# Interface edits in a minibinder against endothelin-converting enzyme 2

The target was endothelin-converting enzyme 2 from leotiomyceta, possibly a single domain of it.

Target sequence: MSSQSELKELSSPTFWDNRYTTSNTDQDGDENPETTIESFEWFRDFSKLRPFLEKWLPGPGGEEKILHLGCGNSTLTADLHTLGYTHQLSVDFSHVVIQAMKLKYAALGGDTEWRVMDVRALEMGDASVDVAVDKGTLDAFLYGSLWDRGGGEGECWEVARVLKPGGRWLYITYRQPHFMKPLLVRDDKWEVEVEVLEDPDGGGGFEYFGFIMKRHQNR

Starting binder sequence: MSEALKRIQMYLDRLFFRLQRLREQPSSRDNKAQIRSVTDQMEAGRKFYREVYAREERERRRRQ

The two are predicted to dock like this:
């Protein structure tokens, strides 16, 4: 198949539908909903993210401020609060989601905040947070446009602005490192490290990756 | 990055966006079935991405 012909096929919905059908063992009802659910619960399951987060977050019980980019209805803020991270700011573009999360987690106290913000235009000062965490939000900005025309560049630059020198941006994603790492490189702002987040059960579901952008101390 | 890899990743991004919207909906038999179907398509697409990447890496090494 020529490169030009292959590229044309890759833009076709029919090509992808055929590839999916061909790769499945399709005997009526041969879908495995519990395996599928476990794969997504892994991505949302704090116990599987905890080793990565504990490795790269500062020690708990301090004053370090953690920013959650596009928090949605995730329990991550509450899970980290249980571990002793009380200074957290969770932001999302949705007024509905933020209001719901404020009500649901009111008991966490005033040092754990919920605000409506666009991650591409954060309403906060330069060098105001120690850690930023993104789980799935940056992934949403690339759909429908290329990176350099989409919102992903905007989030990257806002995070570089609000991170303190020596701070860290932790980004958890399903996307292949070969694809994402070149998009995240900002040599004058941070170093980029990537870890594979293995499924401890060996279930063969989605592989997830943790990217760590380590903001330079003195630049 | 090759155009083939970019197009495969764009397809996966579209599936991921659909998956996010499905997860925001109330749970139901139909909703769970759609989540399962999209997840299977993503797994097939990730496998295809790796196959294309491996092929292109072999070609790059031969040219060096």
């Amino acid at each position: 198949m020529s490169s030009q012909s292959e590229l044309k096929e890759l833009s076709s919905p029919t090509f992808w539908d055929n590839r999916y059908t061909t790769s499945n063992t399709d005997q009526d009802g041969d879908e495995n909903p519990e395996t599928t659910i476990e794969s997504f619960e892994w991505f949302r399951d704090f116990s599987k993210l905890r080793p990565f987060l504990e490795k790269w977050l500062p020690g708990p019980g301090g004053e370090e401020k953690i920013l959650h980019l596009g928090c949605g209805n995730s329990t991550l803020t509450a899970d980290l609060h249980t571990l002793g991270y009380t200074h957290q700011l969770s932001v999302d573009f949705s007024h509905v989601v933020i209001q719901a999360m404020k009500l649901k987690y009111a008991a966490l106290g005033g040092d754990t905040e919920w605000r409506v913000m666009d991650v591409r235009a954060l309403e906060m000062g330069d060098a105001s947070v120690d850690v930023a965490v993104d789980k799935g939000t940056l992934d949403a900005f690339l759909y429908g446009s290329l990176w350099d025309r989409g919102g992903g560049e905007g989030e990257c630059w806002e995070v570089a602005r609000v991170l303190k020198p020596g701070g860290r941006w932790l980004y958890i994603t399903y996307r292949q490192p070969h694809f994402m790492k070149p998009l995240l490189v900002r040599d004058d702002k941070w170093e980029v490290e990537v870890e594979v987040l293995e499924d401890p059960d060996g279930g063969g579901g989605f592989e997830y990756f943790g990217f760590i952008m380590k903001r330079h101390q003195n630049r | 990055m090759s155009e083939a890899l970019k197009r495969i990743q764009m397809y996966l991004d579209r599936l991921f966006f659909r998956l996010q919207r499905l997860r925001e909906q109330p749970s139901s038999r139909d909703n769970k079935a759609q989540i399962r179907s999209v997840t299977d398509q993503m797994e097939a697409g990730r496998k295809f991405y790796r196959e294309v990447y491996a092929r292109e890496e072999r070609e790059r090494r031969r040219r060096q």

All structures here were predicted, and the binding outcomes were computed from them rather than measured.

1. The first mutant made D13M and R23W in helix 1 of the starting binder, the initial reference. D13 had formed a hydrogen bond to target Y174 and a salt bridge with target R175, while R23 grazed target F40. Predicted binding was impaired, and the edits were dropped. The mutant could not be placed reliably, but methionine cannot form that salt bridge, a plausible cost.

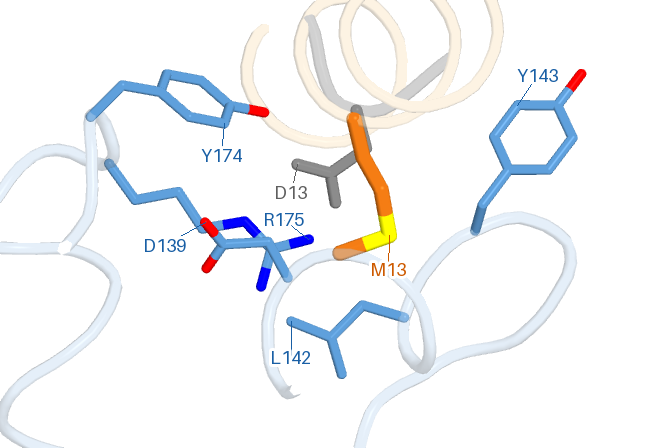
D13M laid onto the reference pose, with the old side chain gray, the new one orange, and target residues including Y174 and R175 blue. In every panel, a dashed line is a polar contact in that particular model; the text follows the consensus of the predictions, so the two can differ.

2. R7K altered a helix 1 arginine that lay against target L7 and L10 and hydrogen-bonded to the L7 backbone. Computed binding strength seemed level with the reference, which was retained. The lysine's contacts were uncertain, though it preserved the positive charge.

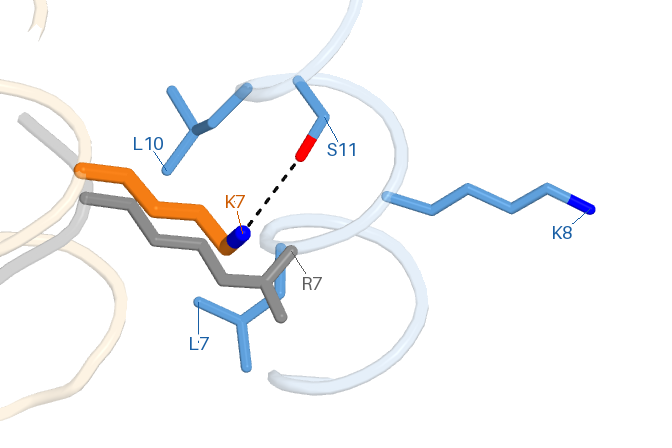
R7K beside target L7, K8, L10 and S11.

3. D40N and R46K were combined in helix 2. D40 had touched target Y20, and R46 had met target F206 and hydrogen-bonded to the E207 backbone. This mutant was predicted to be a far stronger binder and became the reference. N40 had no stable partner, whereas K46 kept the arginine's contacts and added hydrogen bonds to target Q176 and the Y174 backbone. Binder F16 and L19 also gained contact with target F206. The smaller lysine head group may have fitted better among these acceptors, although neither edit was tested alone.

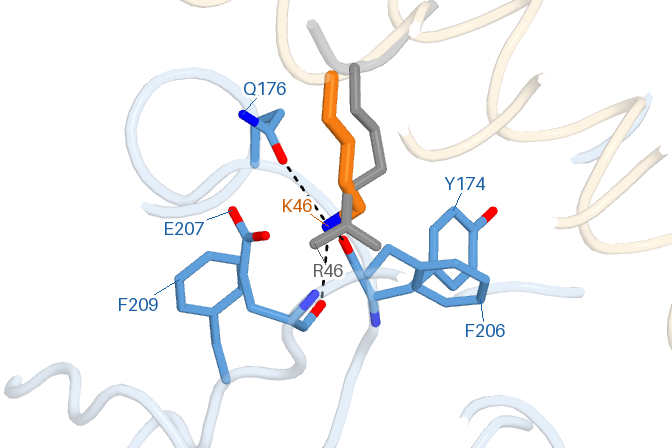
R46K among target Y174, Q176, F206 and E207.

4. S37A replaced a helix 2 serine that had no lasting contact with the target. No net effect on modelled binding followed, and the edit was not kept. Alanine likewise found no partner, which probably explained the tolerance.

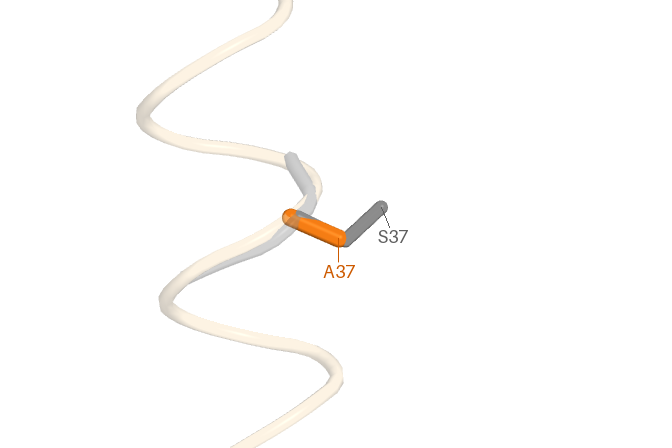
S37A with the old binder laid onto the new pose and no target residue near enough to draw.

5. L19K changed a helix 1 leucine resting on target F40 and F206. Predicted binding strength was far lower than for the reference, so leucine stayed. No dependable pose emerged, but burying a charge against these rings would likely be costly.

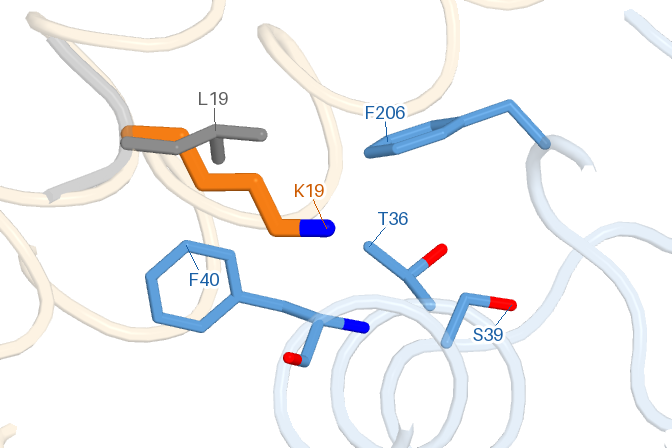
L19K laid onto the reference pose near target F40 and F206.

6. This mutant carried Q9Y, Q41V and Y49Q. Q9 had touched target R175 and F179 and hydrogen-bonded to the Q176 backbone. Y49 had touched target Q176 and H178 and bonded to the F179 backbone, while Q41 lacked a steady partner. The mutant was computed to be much the weaker binder and was discarded. Its placement was uncertain; losing either backbone hydrogen bond, or the ring at position 49, could have contributed.

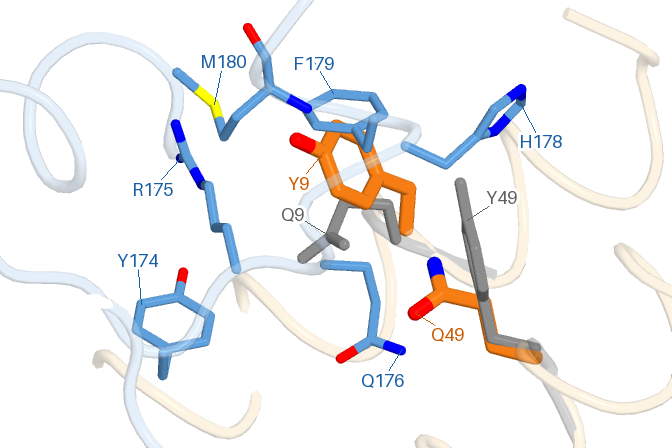
Q9Y and Y49Q laid onto the reference pose near target R175, Q176, H178 and F179.

7. The binder was changed by R14L, F16Y and F48S. Of the old residues, only F16 had consistently engaged the target, among the rings of F43, Y174, F206 and Y208. A large predicted impairment followed, and the reference stood. In a shifted pose, L14 reached target S3 and L7, S48 remained unengaged, and Y16 kept only target Y174. Binder K46 also lost its bonds to target Y174 and Q176. The added hydroxyl may have suited the aromatic cluster poorly, though its effect was not isolated.

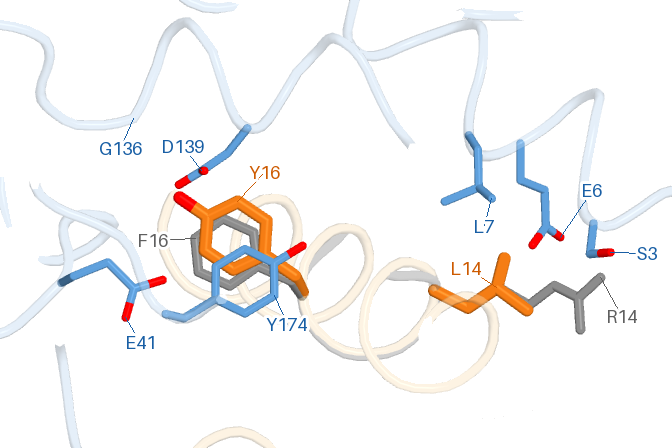
F16Y and R14L near target S3, L7 and Y174, with the old binder laid onto the new pose.

8. E43K reversed the charge of a helix 2 residue that lay on target G205 and F206 and hydrogen-bonded to the G205 backbone. Modelled binding strength was higher, and this mutant became the reference. K43 kept the packing without the hydrogen bond, and the pose moved, bringing binder Y49 against target F179. A positive charge may have been preferable near the loop bearing target E207, but the contacts did not clearly explain the gain.

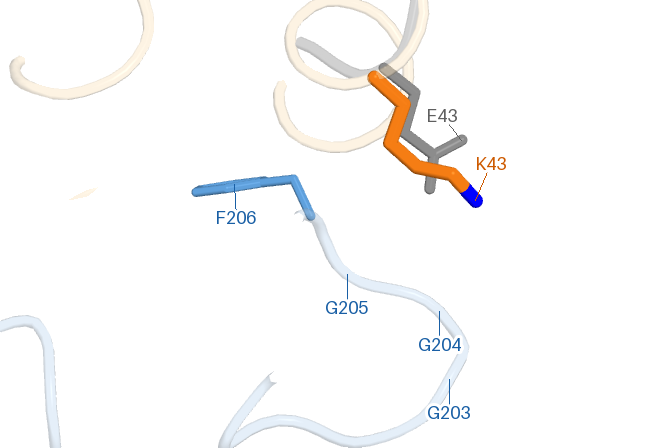
E43K beside target G203 to F206, with the old binder laid onto the new pose.

9. K6I, N40D and Y49F came together. K6 had only brushed target F179, N40 had no regular contact, and Y49 had lain on target Q176 and F179, bonding to the latter's backbone. Versus the reference, this was predicted to be the stronger binder, and all three edits were carried forward. As the pose adjusted, I6 met target Y143, F49 rested against target Q176, H178 and F179, and the restored D40 stayed free. Better nonpolar packing at position 6, position 49 or both was a likely reason.

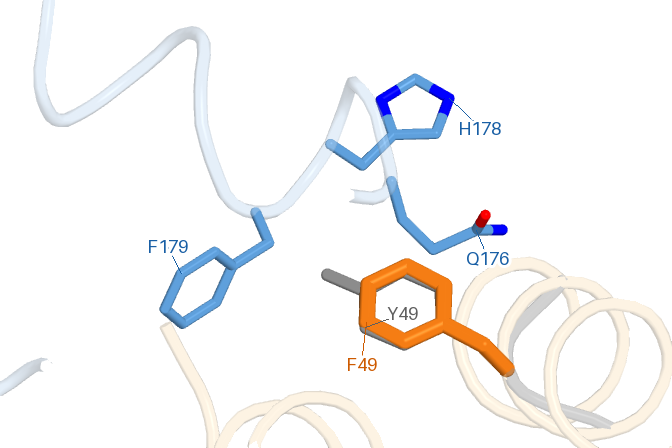
Y49F against target Q176, H178 and F179, with the old binder laid onto the new pose.

10. The edits were Q20K, E24Y and T39R. Q20 had contacted target W42, E24 had touched target F40 and formed a salt bridge with R19, and T39 had sat on target G205 and F206. Computed binding was severely impaired, and none was kept. In the altered pose, K20 had no stable contact, Y24 skimmed target R44, and R39 lay on target T36 and F206. The lost salt bridge, the lost packing or the extra bulk at position 39 might each have mattered.

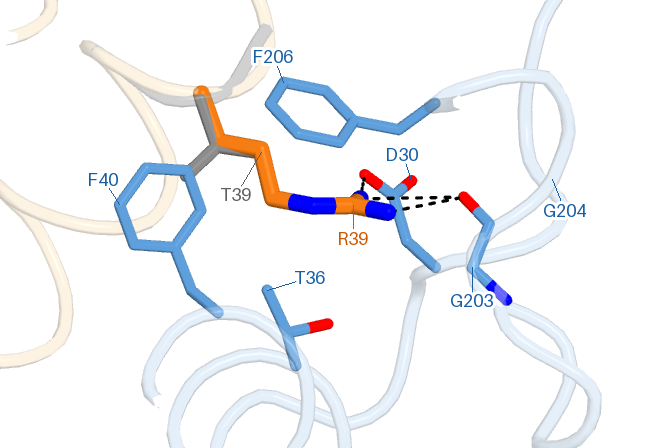
T39R near target T36, F40 and F206, with the old binder laid onto the new pose.

11. This mutant combined L12F, L19F and K46I. L12 had touched target Q176, L19 had touched target F206, and K46 had hydrogen-bonded to target Y174, Q176 and E207. Expected binding strength fell far below that of the reference, which stayed. The model gave no trustworthy pose. Isoleucine cannot supply lysine's side-chain hydrogen bonds, and the new rings may also have crowded the interface.

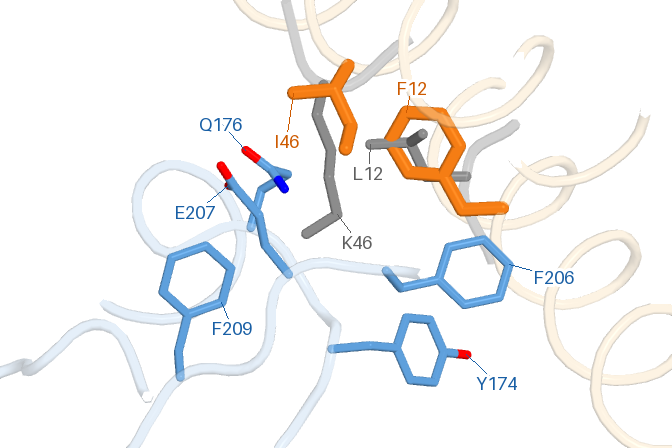
K46I and L12F near target Y174, Q176, F206 and E207.

12. D13N, F49N and Y53H altered the aspartate paired with target Y174 and R175, the ring lying on target Q176, H178 and F179, and a tyrosine hydrogen-bonded to target H178. The mutant was predicted to bind far more weakly and was set aside. With the binder repositioned, N13 hydrogen-bonded to target D139, Y174 and R175 but lacked the salt bridge. N49 bonded to target H178, which H53 merely touched. The new polar contacts apparently did not replace the lost charge and aromatic packing.

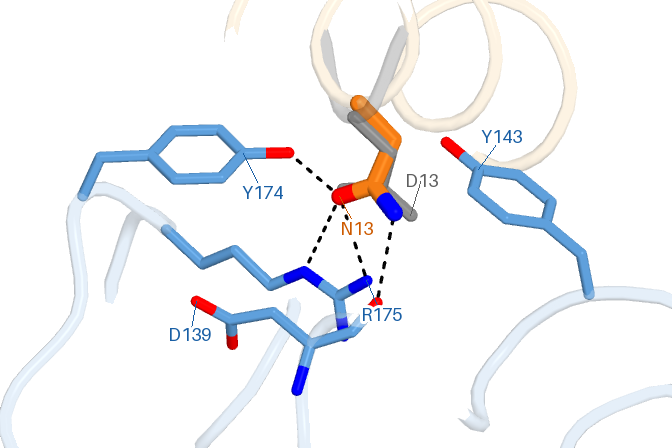
D13N near target D139, Y174 and R175, with the old binder laid onto the new pose.

13. The binder received I6L, F16R and R50K. I6 had contacted target Y143, F16 had nestled among target W42, F43, Y174, F206 and Y208, and R50 had formed a salt bridge with target E207. A large loss of predicted binding followed, leaving the reference unchanged. The pose shifted, L6 moved to target F179, and K50 kept the bridge. R16 only touched target Y174 and hydrogen-bonded to Y208, suggesting that a charged group fitted the cluster poorly, although the other edits may have contributed.

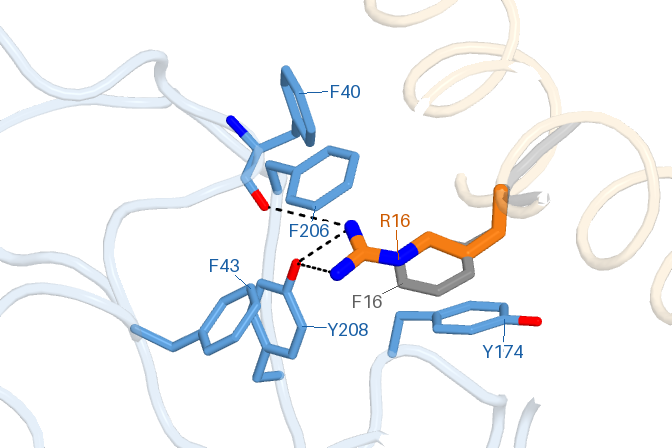
F16R near target F43, Y174, F206 and Y208, with the old binder laid onto the new pose.

14. F16M, M42Y and K43I were made together. F16 had occupied the aromatic cluster, M42 had touched target F206, and K43 had lain on target G205 and F206 while bonding to the G204 backbone. Modelled binding strength was lower, and the edits were rejected. In a changed pose, M16 and Y42 both touched target Y174 and F206, Y42 bonded to the Y174 backbone, and I43 retained only target G205. Methionine perhaps replaced the ring only partly, and the lost lysine bond may have added to the cost.

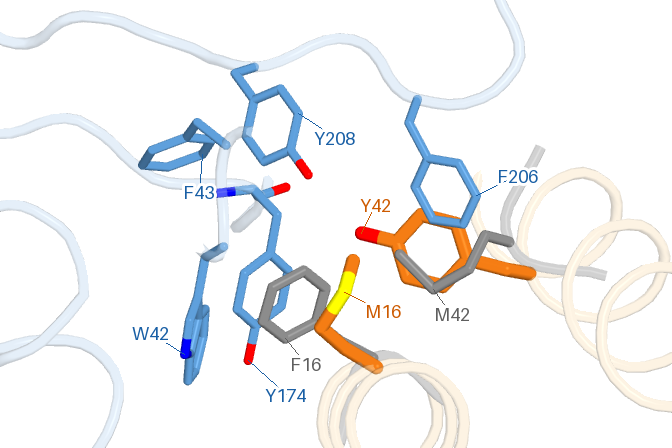
F16M and M42Y among target W42, F43, Y174, F206 and Y208.

15. R21L removed a helix 1 positive charge lying close to that of target R19. The mutant was predicted to be about an equally good binder and was not adopted. L21 scarcely reached target R19, binder R14 gained contact with target L7, and binder K43 lost its bond to target G204. Any relief of repulsion was presumably small or offset.

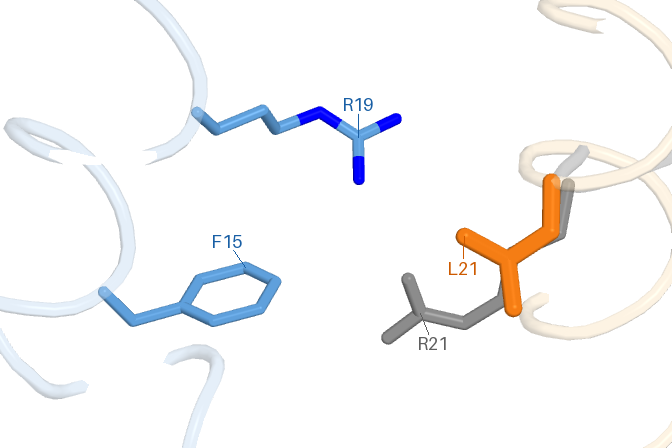
R21L beside target F15 and R19.

16. F16D alone replaced the ring seated among target W42, F43, Y174, F206 and Y208. Predicted binding was greatly impaired, and phenylalanine was retained. D16 touched only target Y174, and as the pose moved, binder L12, D13 and F17 also lost packing. A short, charged side chain probably could neither fill this site nor tolerate burial there.

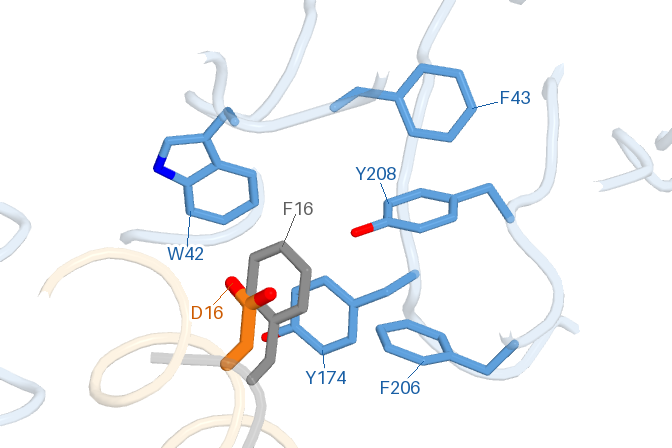
F16D among target W42, F43, Y174, F206 and Y208.

The best design overall was mutant 9, which differed from the start by K6I, E43K, R46K and Y49F and was predicted to bind far better.

Final binder sequence: MSEALIRIQMYLDRLFFRLQRLREQPSSRDNKAQIRSVTDQMKAGKKFFREVYAREERERRRRQ

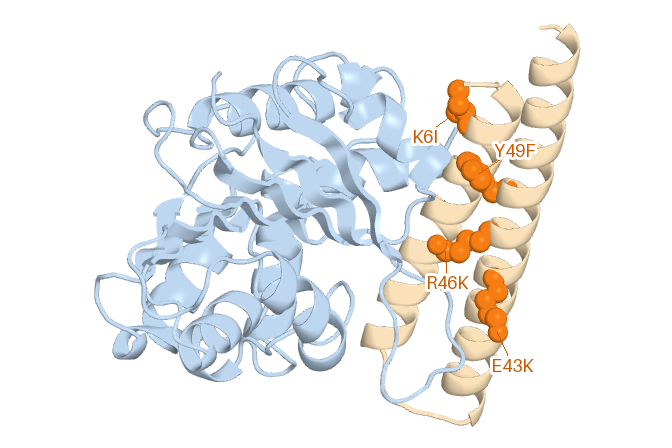
The final complex, with the target pale blue, the binder pale orange and side chains that differ from the start as orange spheres.

The predictions favored a binder that set F16 into the target's cluster of W42, F43, Y174, F206 and Y208, with nonpolar L19 against target F206. Single edits that charged either position were very costly, and every mutant lacking F16 fared worse. Around this core, the favored binder polar groups were Q9 at the target Q176 backbone, acidic D13 at target R175, and K46 bonding to target Y174, Q176 and E207. Nonpolar I6 on target Y143 and aromatic F49 on target H178 and F179 extended the interface, although the evidence for these five positions came from combined edits. Lysine was preferred to glutamate at binder position 43, beside the target's glycine-rich loop. The predictions argued against placing charge in the aromatic core, and against combinations that removed the charge of D13 or K46 or exchanged the ring at position 49 for a polar amide.